# Reviewing minibinder mutations against an Aeromonas LprI-like protein

The site on the target, a lysozyme inhibitor LprI-like N-terminal domain-containing protein from Aeromonas, posed a problem of mixed chemistry. Its helices set acidic and basic side chains close together, among tyrosines, leucines and isoleucines. A binder charge that paired with one neighbor could repel the next, and covering a nonpolar patch risked stripping water from a polar group beside it.

Target sequence: MKRLSFALFFISLSVFSNTDRNCDISAPSTNLAACYESKSKQADAELNKTYNNLKSTLLSSGYDKQSKEKYWSQLVQSQRYWIKLRDAQCYARGAFFEDSSIAQLIEIKKCLMNITKERVFFLNNEIQFIHDLP

Starting minibinder, 93 residues: SENKEIAKELIKAIEELLEKLAKDKPEKAEEYQNEVDRVKELNEEFNDLVLAYLESILDKIEDYAEEEGAEQELIDEARRLLDIVRQVLEENQ

The predicted pose of the binder on its target:
């Protein structure tokens, strides 16, 4: 069976132009799904950037090597658990929609975007916490 | 970096695993492949977060395969890949 990777369907140039704005809830469902897919990818990219900034902030701090290693080890562990938590929360919302439907995709991707933005806020607070240490 | 190359090899191995899963559970394999595709887009800005994403995907694949009674070879491969990614994550701490 030819399994069509509908990722090709999501690569239209018009979809990319919509990624810089809030998603239009009145748009056709396929456009809305593509918008949330793009926004969730943007949130993932922001998370990666903030995660790298946190590591750089930690490494440049004046604390001893052992403290930095212990902090980072625990932060890595928290990120591993957070990814599982985020996915479980968002896919749980998908249970109210028909599997593989556009409505399910919209709801899951919107949830992923929002939860990931919350995590970015948390990591920025960790950066500030490290800056504020005595 | 060394971890970037490890992540690329893990992605390739996961995709091969998903091709096998697709023979019995094509919709689920497509769902996991979509998650892998998001991780692949992070490849030039690799960090340990990519490895954590791959661990999460592998956890889901292994749990699903075991619950559905998939072939033992598929379950064993998922577990082998999980051991690899977890070891790398622990060494990067």
């Amino acid at each position: 069976m030819k399994r069509l990777s509908f990722a090709l369907f999501f690569i239209s140039l018009s979809v990319f132009s919509n990624t810089d704005r809030n998603c239009d809830i009145s748009a056709p469902s396929t456009n809305l799904a593509a918008c949330y897919e793009s926004k969730s990818k943007q949130a993932d990219a922001e998370l990666n950037k903030t995660y790298n900034n946190l590591k750089s902030t930690l490494l440049s701090s004046g604390y001893d090597k052992q403290s930095k290693e212990k902090y980072w080890s625990q932060l890595v562990q928290s990120q591993r658990y957070w990814i599982k938590l985020r996915d479980a929360q968002c896919y749980a919302r998908g249970a109210f929609f028909e599997d593989s439907s556009i409505a399910q995709l919209i709801e899951i991707k919107k949830c992923l975007m929002n939860i990931t933005k919350e995590r970015v806020f948390f990591l920025n607070n960790e950066i500030q916490f490290i800056h504020d240490l005595p | 970096s060394e971890n970037k190359e490890i992540a690329k090899e893990l992605i390739k191995a996961i995709e091969e695993l998903l091709e096998k899963l697709a023979k019995d559970k094509p919709e689920k394999a497509e769902e996991y492949q979509n998650e892998v595709d998001r991780v692949k887009e992070l490849n030039e800005e690799f960090n340990d977060l990519v490895l954590a994403y791959l661990e999460s995907i592998l956890d889901k694949i292994e749990d699903y395969a075991e619950e559905e009674g998939a072939e033992q070879e598929l379950i064993d491969e998922a577990r082998r890949l999980l051991d690899i990614v977890r070891q790398v994550l622990e060494e990067n701490q």

All structures and binding effects described here were computed, and none was measured. Each design was made from the best one up to that point, called the parent, and compared with it. Mutations always refer to the binder.

## E35→R

Against the parent, E35→R was predicted to lose heavily on binding. On binder helix 2, E35 had sat near the like charge of target D87, so arginine looked complementary. Yet the variant could not be placed reliably on the target, and the contacts did not explain the loss.

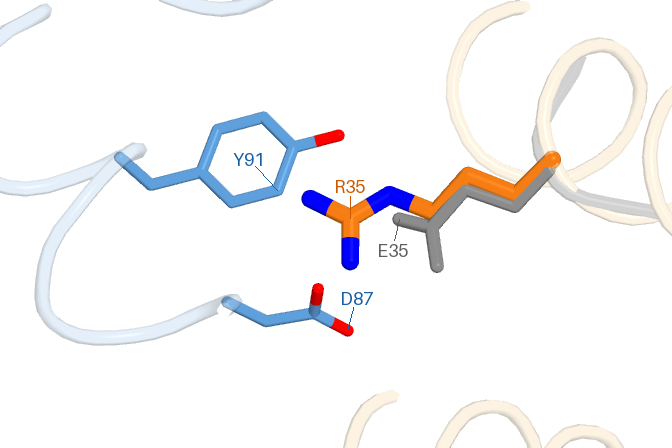
E35→R laid onto the parent's pose near target D87 and Y91, with the old side chain gray, the new one orange and target residues blue. Here and below, any dashes link polar atoms that lie close in one sampled model; some don't hold up in repeat predictions, and the text doesn't count them.

## N47→H + Y53→I + R86→E

These mutations severely compromised predicted affinity. In the parent, loop residue N47 hydrogen-bonded to target N52 and the backbone of target N48, Y53 rested on target I83, and R86 faced the like charges of target R80 and K84. No dependable complex emerged. Disrupted loop bonds or packing may have outweighed any relief of repulsion.

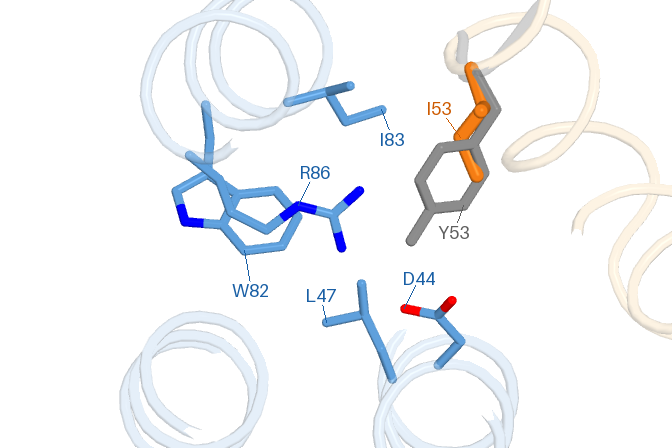
Y53→I overlaid on the parent's pose, with target D44, L47 and I83.

## D48→N

In silico, the D48→N variant's affinity fell far below the parent's. D48, at the start of binder helix 3, had formed a salt bridge with target K55. Asparagine kept the shape without the charge, suggesting that the charge mattered, although the variant's binding mode was unresolved.

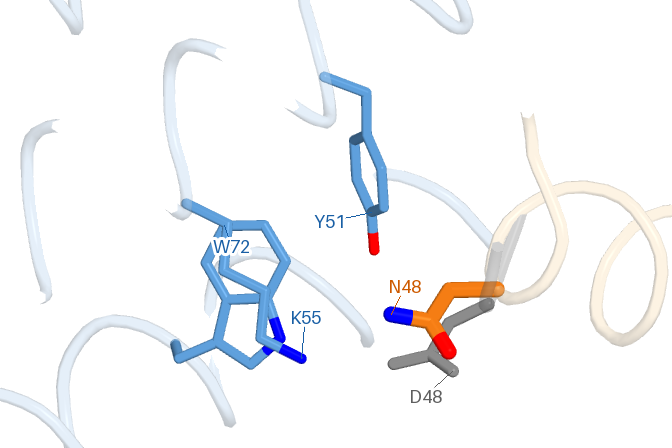
D48→N laid onto the parent's pose beside target Y51, K55 and W72.

## D48→M + E55→Q + D59→S

This combination likely lost to the parent on binding by a wide margin. It removed helix 3 acids that had paired with target K55, R80 and K84, respectively, and left no trustworthy placement. Lost charge complementarity was a plausible cause, but no single mutation could be blamed.

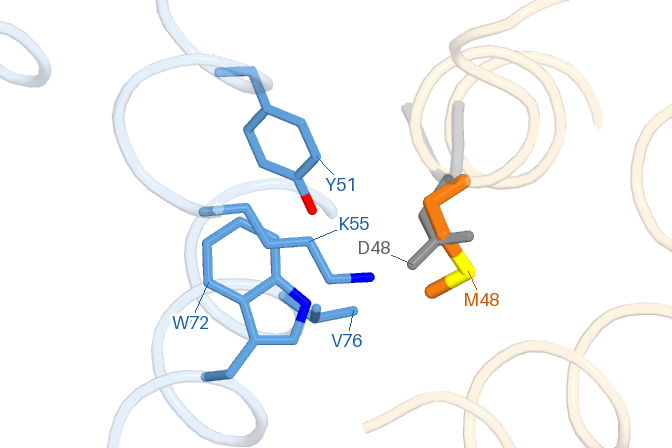
D48→M superimposed on the parent's pose near target Y51, K55 and V76.

## K60→H

The K60→H mutation sharply reduced modelled affinity. K60 had reached from helix 3 to form a salt bridge with target D87. Histidine, shorter and mostly neutral, probably could not keep that pairing, though the new complex was too uncertain to tell.

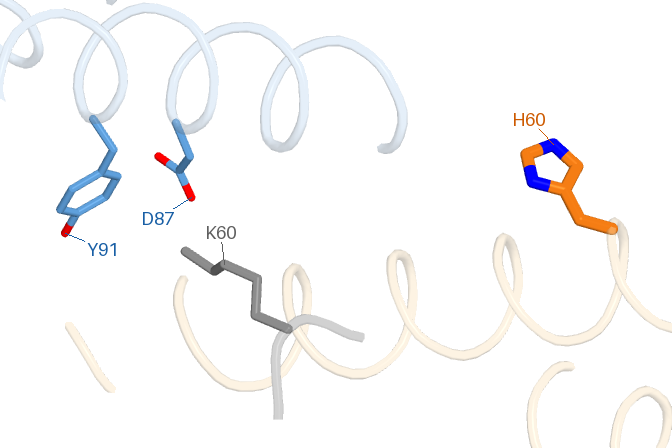
K60→H set on the parent's pose, with target D87 and Y91.

## A52→F

Computed affinity declined steeply with A52→F. The helix 3 alanine had only grazed target R80 and I83, and the variant found no convincing fit. That light contact may have marked a gap too narrow for a phenyl ring.

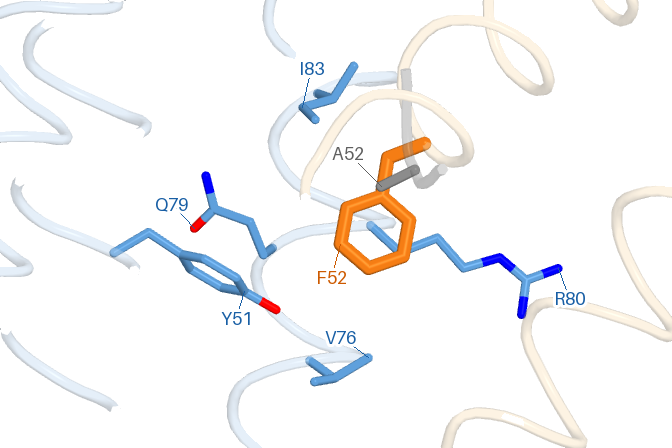
A52→F among target Y51, V76, Q79, R80 and I83.

## L42→V + A52→G + L89→V

Against the parent, this set was expected to bind far more weakly. L42 had lain against target N48, L89 against target R80, and A52 just within reach of target R80 and I83. With all three shortened, no reliable pose remained. Thinner packing or less stable helices could have been responsible, since valine and glycine both favor helices less than the residues they replaced.

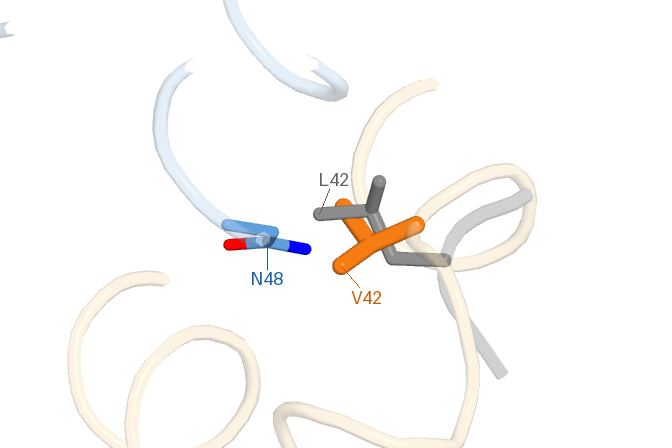
L42→V placed on the parent's pose next to target N48.

## E27→K + E30→A + E31→F

Together, these helix 2 mutations boosted predicted affinity, and all were carried forward. Where E31 had only brushed target Y91, F31 packed against target Y91 and L105. K27 met target S100, whereas E27 had lacked a steady partner, and position 30 had none before or after.

Elsewhere, binder E35 traded its closeness to target D87 for a salt bridge with target K109, near the like charge of target E37. Binder K28 paired with target D99, while D59 lost its bridge to target K84. Covering nonpolar surface with a ring plausibly helped, but this design did not separate the contributions.

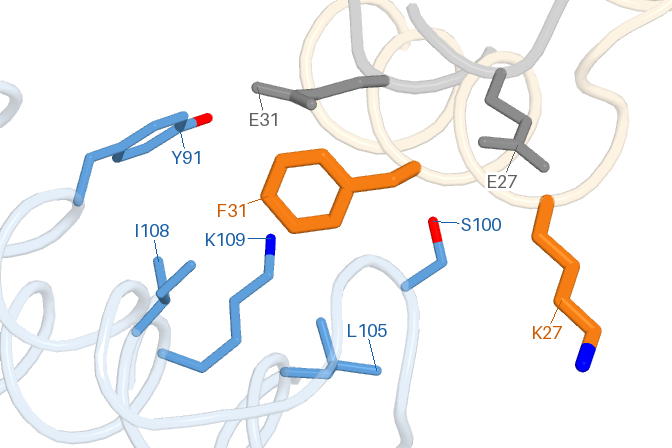
E31→F and E27→K with target Y91, S100, L105, I108 and K109.

## L49→R

In silico, the L49→R variant's affinity dropped far below that of the new parent. On helix 3, L49 had nestled against target Y51 and Q79. The variant could not be positioned with confidence, perhaps because a long, charged side chain was poorly accommodated in this largely nonpolar spot.

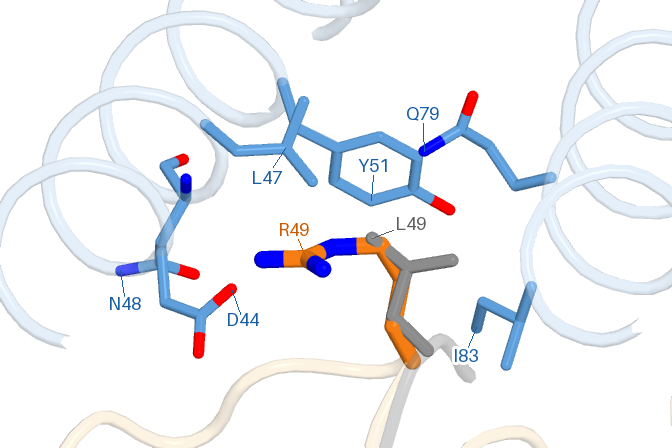
L49→R amid target L47, Y51, Q79 and I83.

## D48→F

D48→F was predicted to lose badly on binding. In this parent D48 touched target V76, as did the phenylalanine. Binder L49 gained contact with target L47 and Y53 a hydrogen bond to target D44, while K60 stopped packing against target D87. These shifts did not explain so large a loss, though every design that replaced D48 fared poorly.

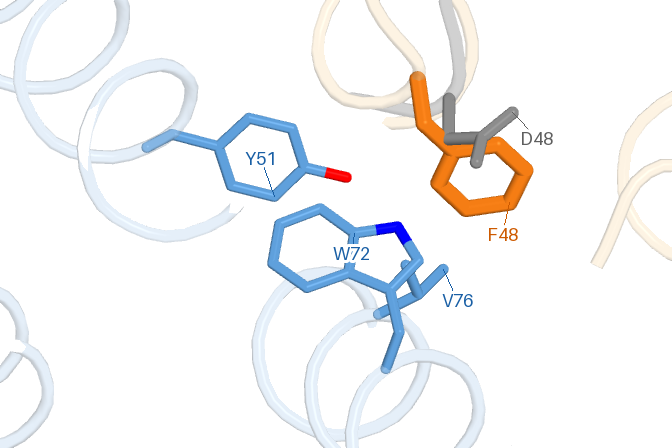
D48→F beside target Y51, W72 and V76.

## R38→H

The R38→H mutation left predicted affinity about the same and was not kept. On helix 2, R38 had hydrogen-bonded to target S40 and formed a salt bridge with target D44, while lying near the positive target residues R86 and K109. Histidine lay against target K41 and D44, hydrogen-bonding to the latter. Reduced repulsion may have offset the lost salt bridge.

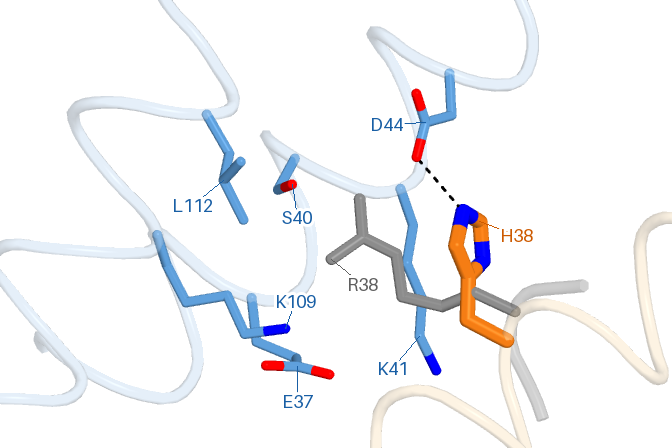
R38→H with target S40, K41, D44 and K109.

## D24→K + E35→K + R38→Q

This variant's computed affinity declined greatly, and its placement was uncertain. D24 had made no lasting contact, but E35 had paired with target K109 and R38 with target D44. Reversing one of those charges and neutralizing the other probably undid the match along helix 2, though the effects were not isolated.

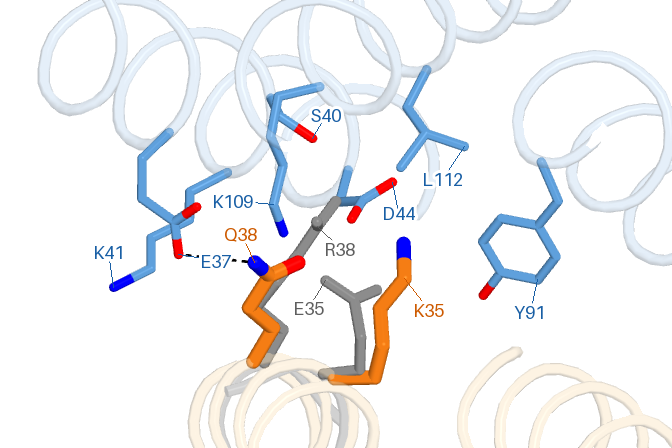
R38→Q and E35→K laid onto the parent's pose near target S40, D44, Y91 and K109.

## N34→A

Against the parent, N34→A likely lost on binding. The helix 2 asparagine had leaned on target E37 and hydrogen-bonded to target K109, whereas alanine reached neither steadily. A neutral amide apparently suited this place between opposite charges.

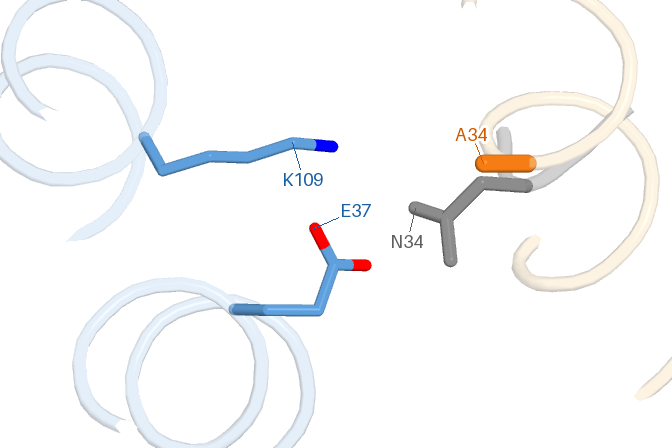
N34→A near target E37 and K109.

## E41→S

The E41→S mutation raised predicted affinity and was carried forward. E41 on helix 2 had formed a salt bridge with target K41, and serine made no persistent contact. Elsewhere, binder L49 reached target L47, Y53 hydrogen-bonded to target D44, and D59 regained its bridge to target K84, while K28 lost its pairing with target D99. The E41 bridge may have been worth little, but the local contacts did not explain the gain.

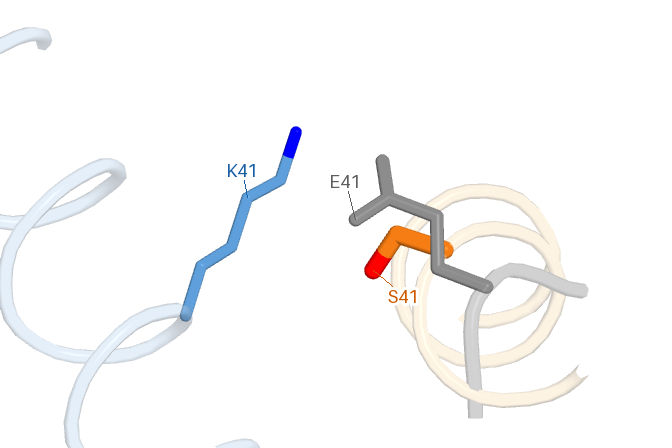
Binder E41→S opposite target K41.

## Y53→M

In silico, the Y53→M variant's affinity improved greatly, and it became the parent. Methionine on helix 3 kept the tyrosine's contact with target I83 and gave up its hydrogen bond to target D44. Binder L49 now also touched target I83, R38 packed against target D44, and K28 recovered its bridge to target D99, although D59 and K60 lost their salt bridges. A flexible, nonpolar side chain may have let its neighbors settle closer than the rigid ring had allowed.

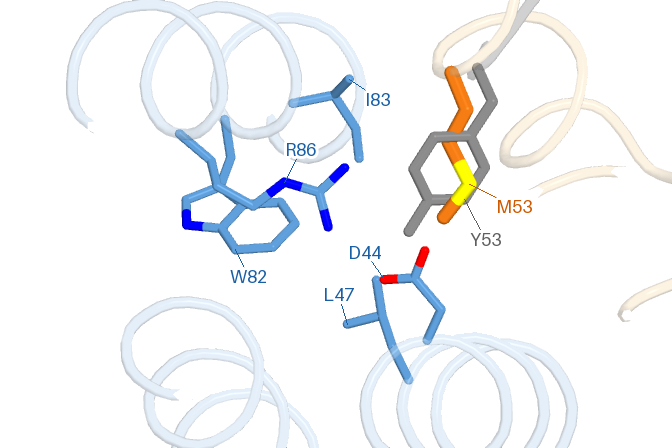
Y53→M among target D44, L47, W82, I83 and R86.

## R38→K

R38→K likely trailed the parent on binding. Lysine preserved the salt bridge to target D44 and stayed near the like charge of target K109. However, binder M53 lost contact with target I83, and E45 lost its backbone hydrogen bond to target N48. Given histidine's tie in an earlier parent, shape seemed to matter here beyond charge alone.

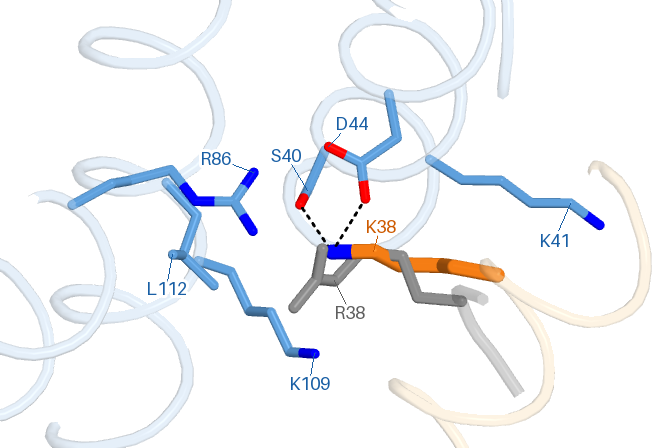
R38→K with target S40, K41, D44 and K109.

## E35→R in a later parent

The E35→R mutation again severely compromised modelled affinity. By now E35 hydrogen-bonded to target Y91 and paired with target K109. Arginine gave up both and bridged to target D87, but also approached positive target R86. The new pairing apparently could not repay the lost bonds and added repulsion.

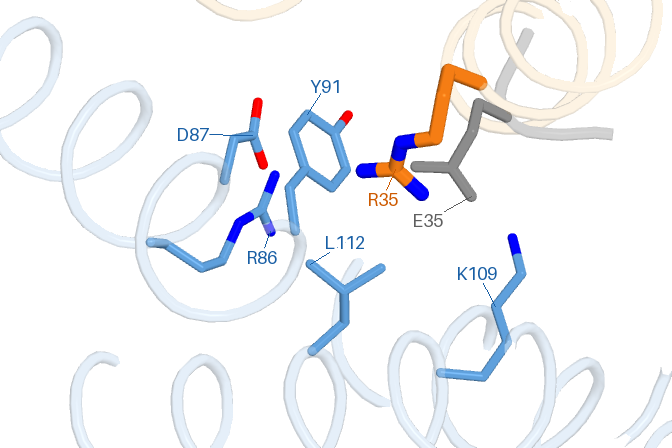
E35→R beside target R86, D87, Y91 and K109.

## F31→M

The F31→M variant's computed affinity fell far short of the parent's. F31 had covered target Y91, L105 and I108, whereas methionine only skimmed target S100, Q104 and I108. This single change supported the importance of F31 and suggested that the patch needed a broad ring as well as nonpolar character.

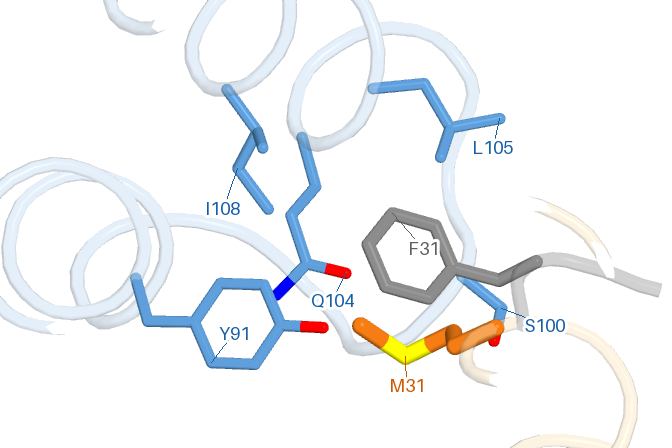
F31→M with target Y91, S100, Q104, L105 and I108.

## L49→W

Against the parent, L49→W was predicted to lose by a large margin. Tryptophan retained leucine's contacts with target L47, N48, Y51 and I83, adding target Q79 and a hydrogen bond to target N48. But binder E45 lost its hydrogen bonds to target N48 and N52, and E35 its bond to target Y91. The bulkier ring may have made its own contacts at the expense of the surrounding fit.

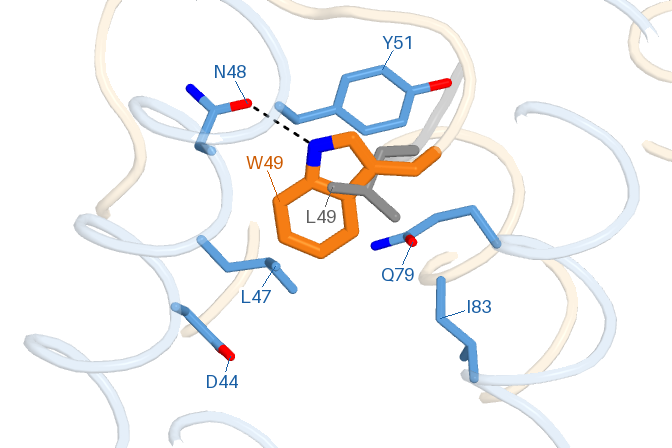
L49→W amid target L47, N48, Y51, Q79 and I83.

## The resulting design and what the target wanted

The best design carried E27→K + E30→A + E31→F + E41→S + Y53→M and was predicted to bind far better than the start, with a confidently modelled interface.

Final sequence: SENKEIAKELIKAIEELLEKLAKDKPKKAAFYQNEVDRVKSLNEEFNDLVLAMLESILDKIEDYAEEEGAEQELIDEARRLLDIVRQVLEENQ

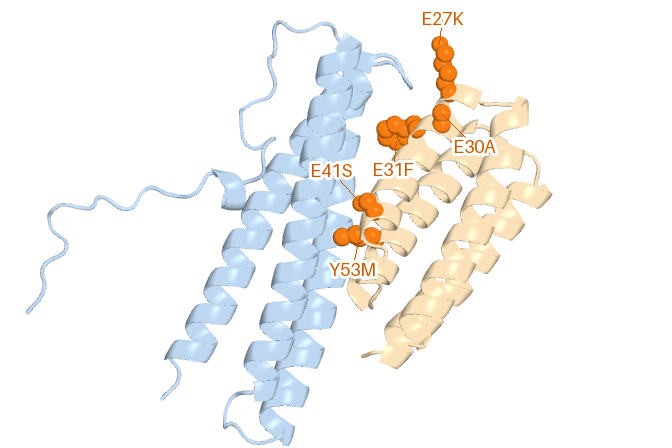
The whole final complex, with the target pale blue, the binder pale orange and side chains that differ from the start as orange spheres.

The predictions favored well-fitted nonpolar side chains in two places. Phenylalanine at binder position 31 covered target Y91, L105 and I108. Leucine at 49 lay among target L47, Y51 and I83, with methionine at 53 also against I83 and a small alanine at 52 beside target R80.

Around these, the predictions favored an amide at binder position 34 between target E37 and K109, an acid at 35 facing target K109 and Y91, and aspartate at 48 beside target Y51. Arginine suited position 38 opposite target D44, with histidine comparable in the one parent where it was tried, and serine was preferred to glutamate at 41. Binder E45 and N47 bonded to target N48 and N52, and binder E55 and E90 paired with target R80, though none of these was tested alone.

The predictions disfavored a positive charge at binder position 35, replacing the aspartate at 48, extra bulk at 49 or 52, lysine at 38 and losing the ring at 31. An added salt bridge or hydrogen bond was a poor guide on its own, and the fit of the neighboring side chains appeared to count for more.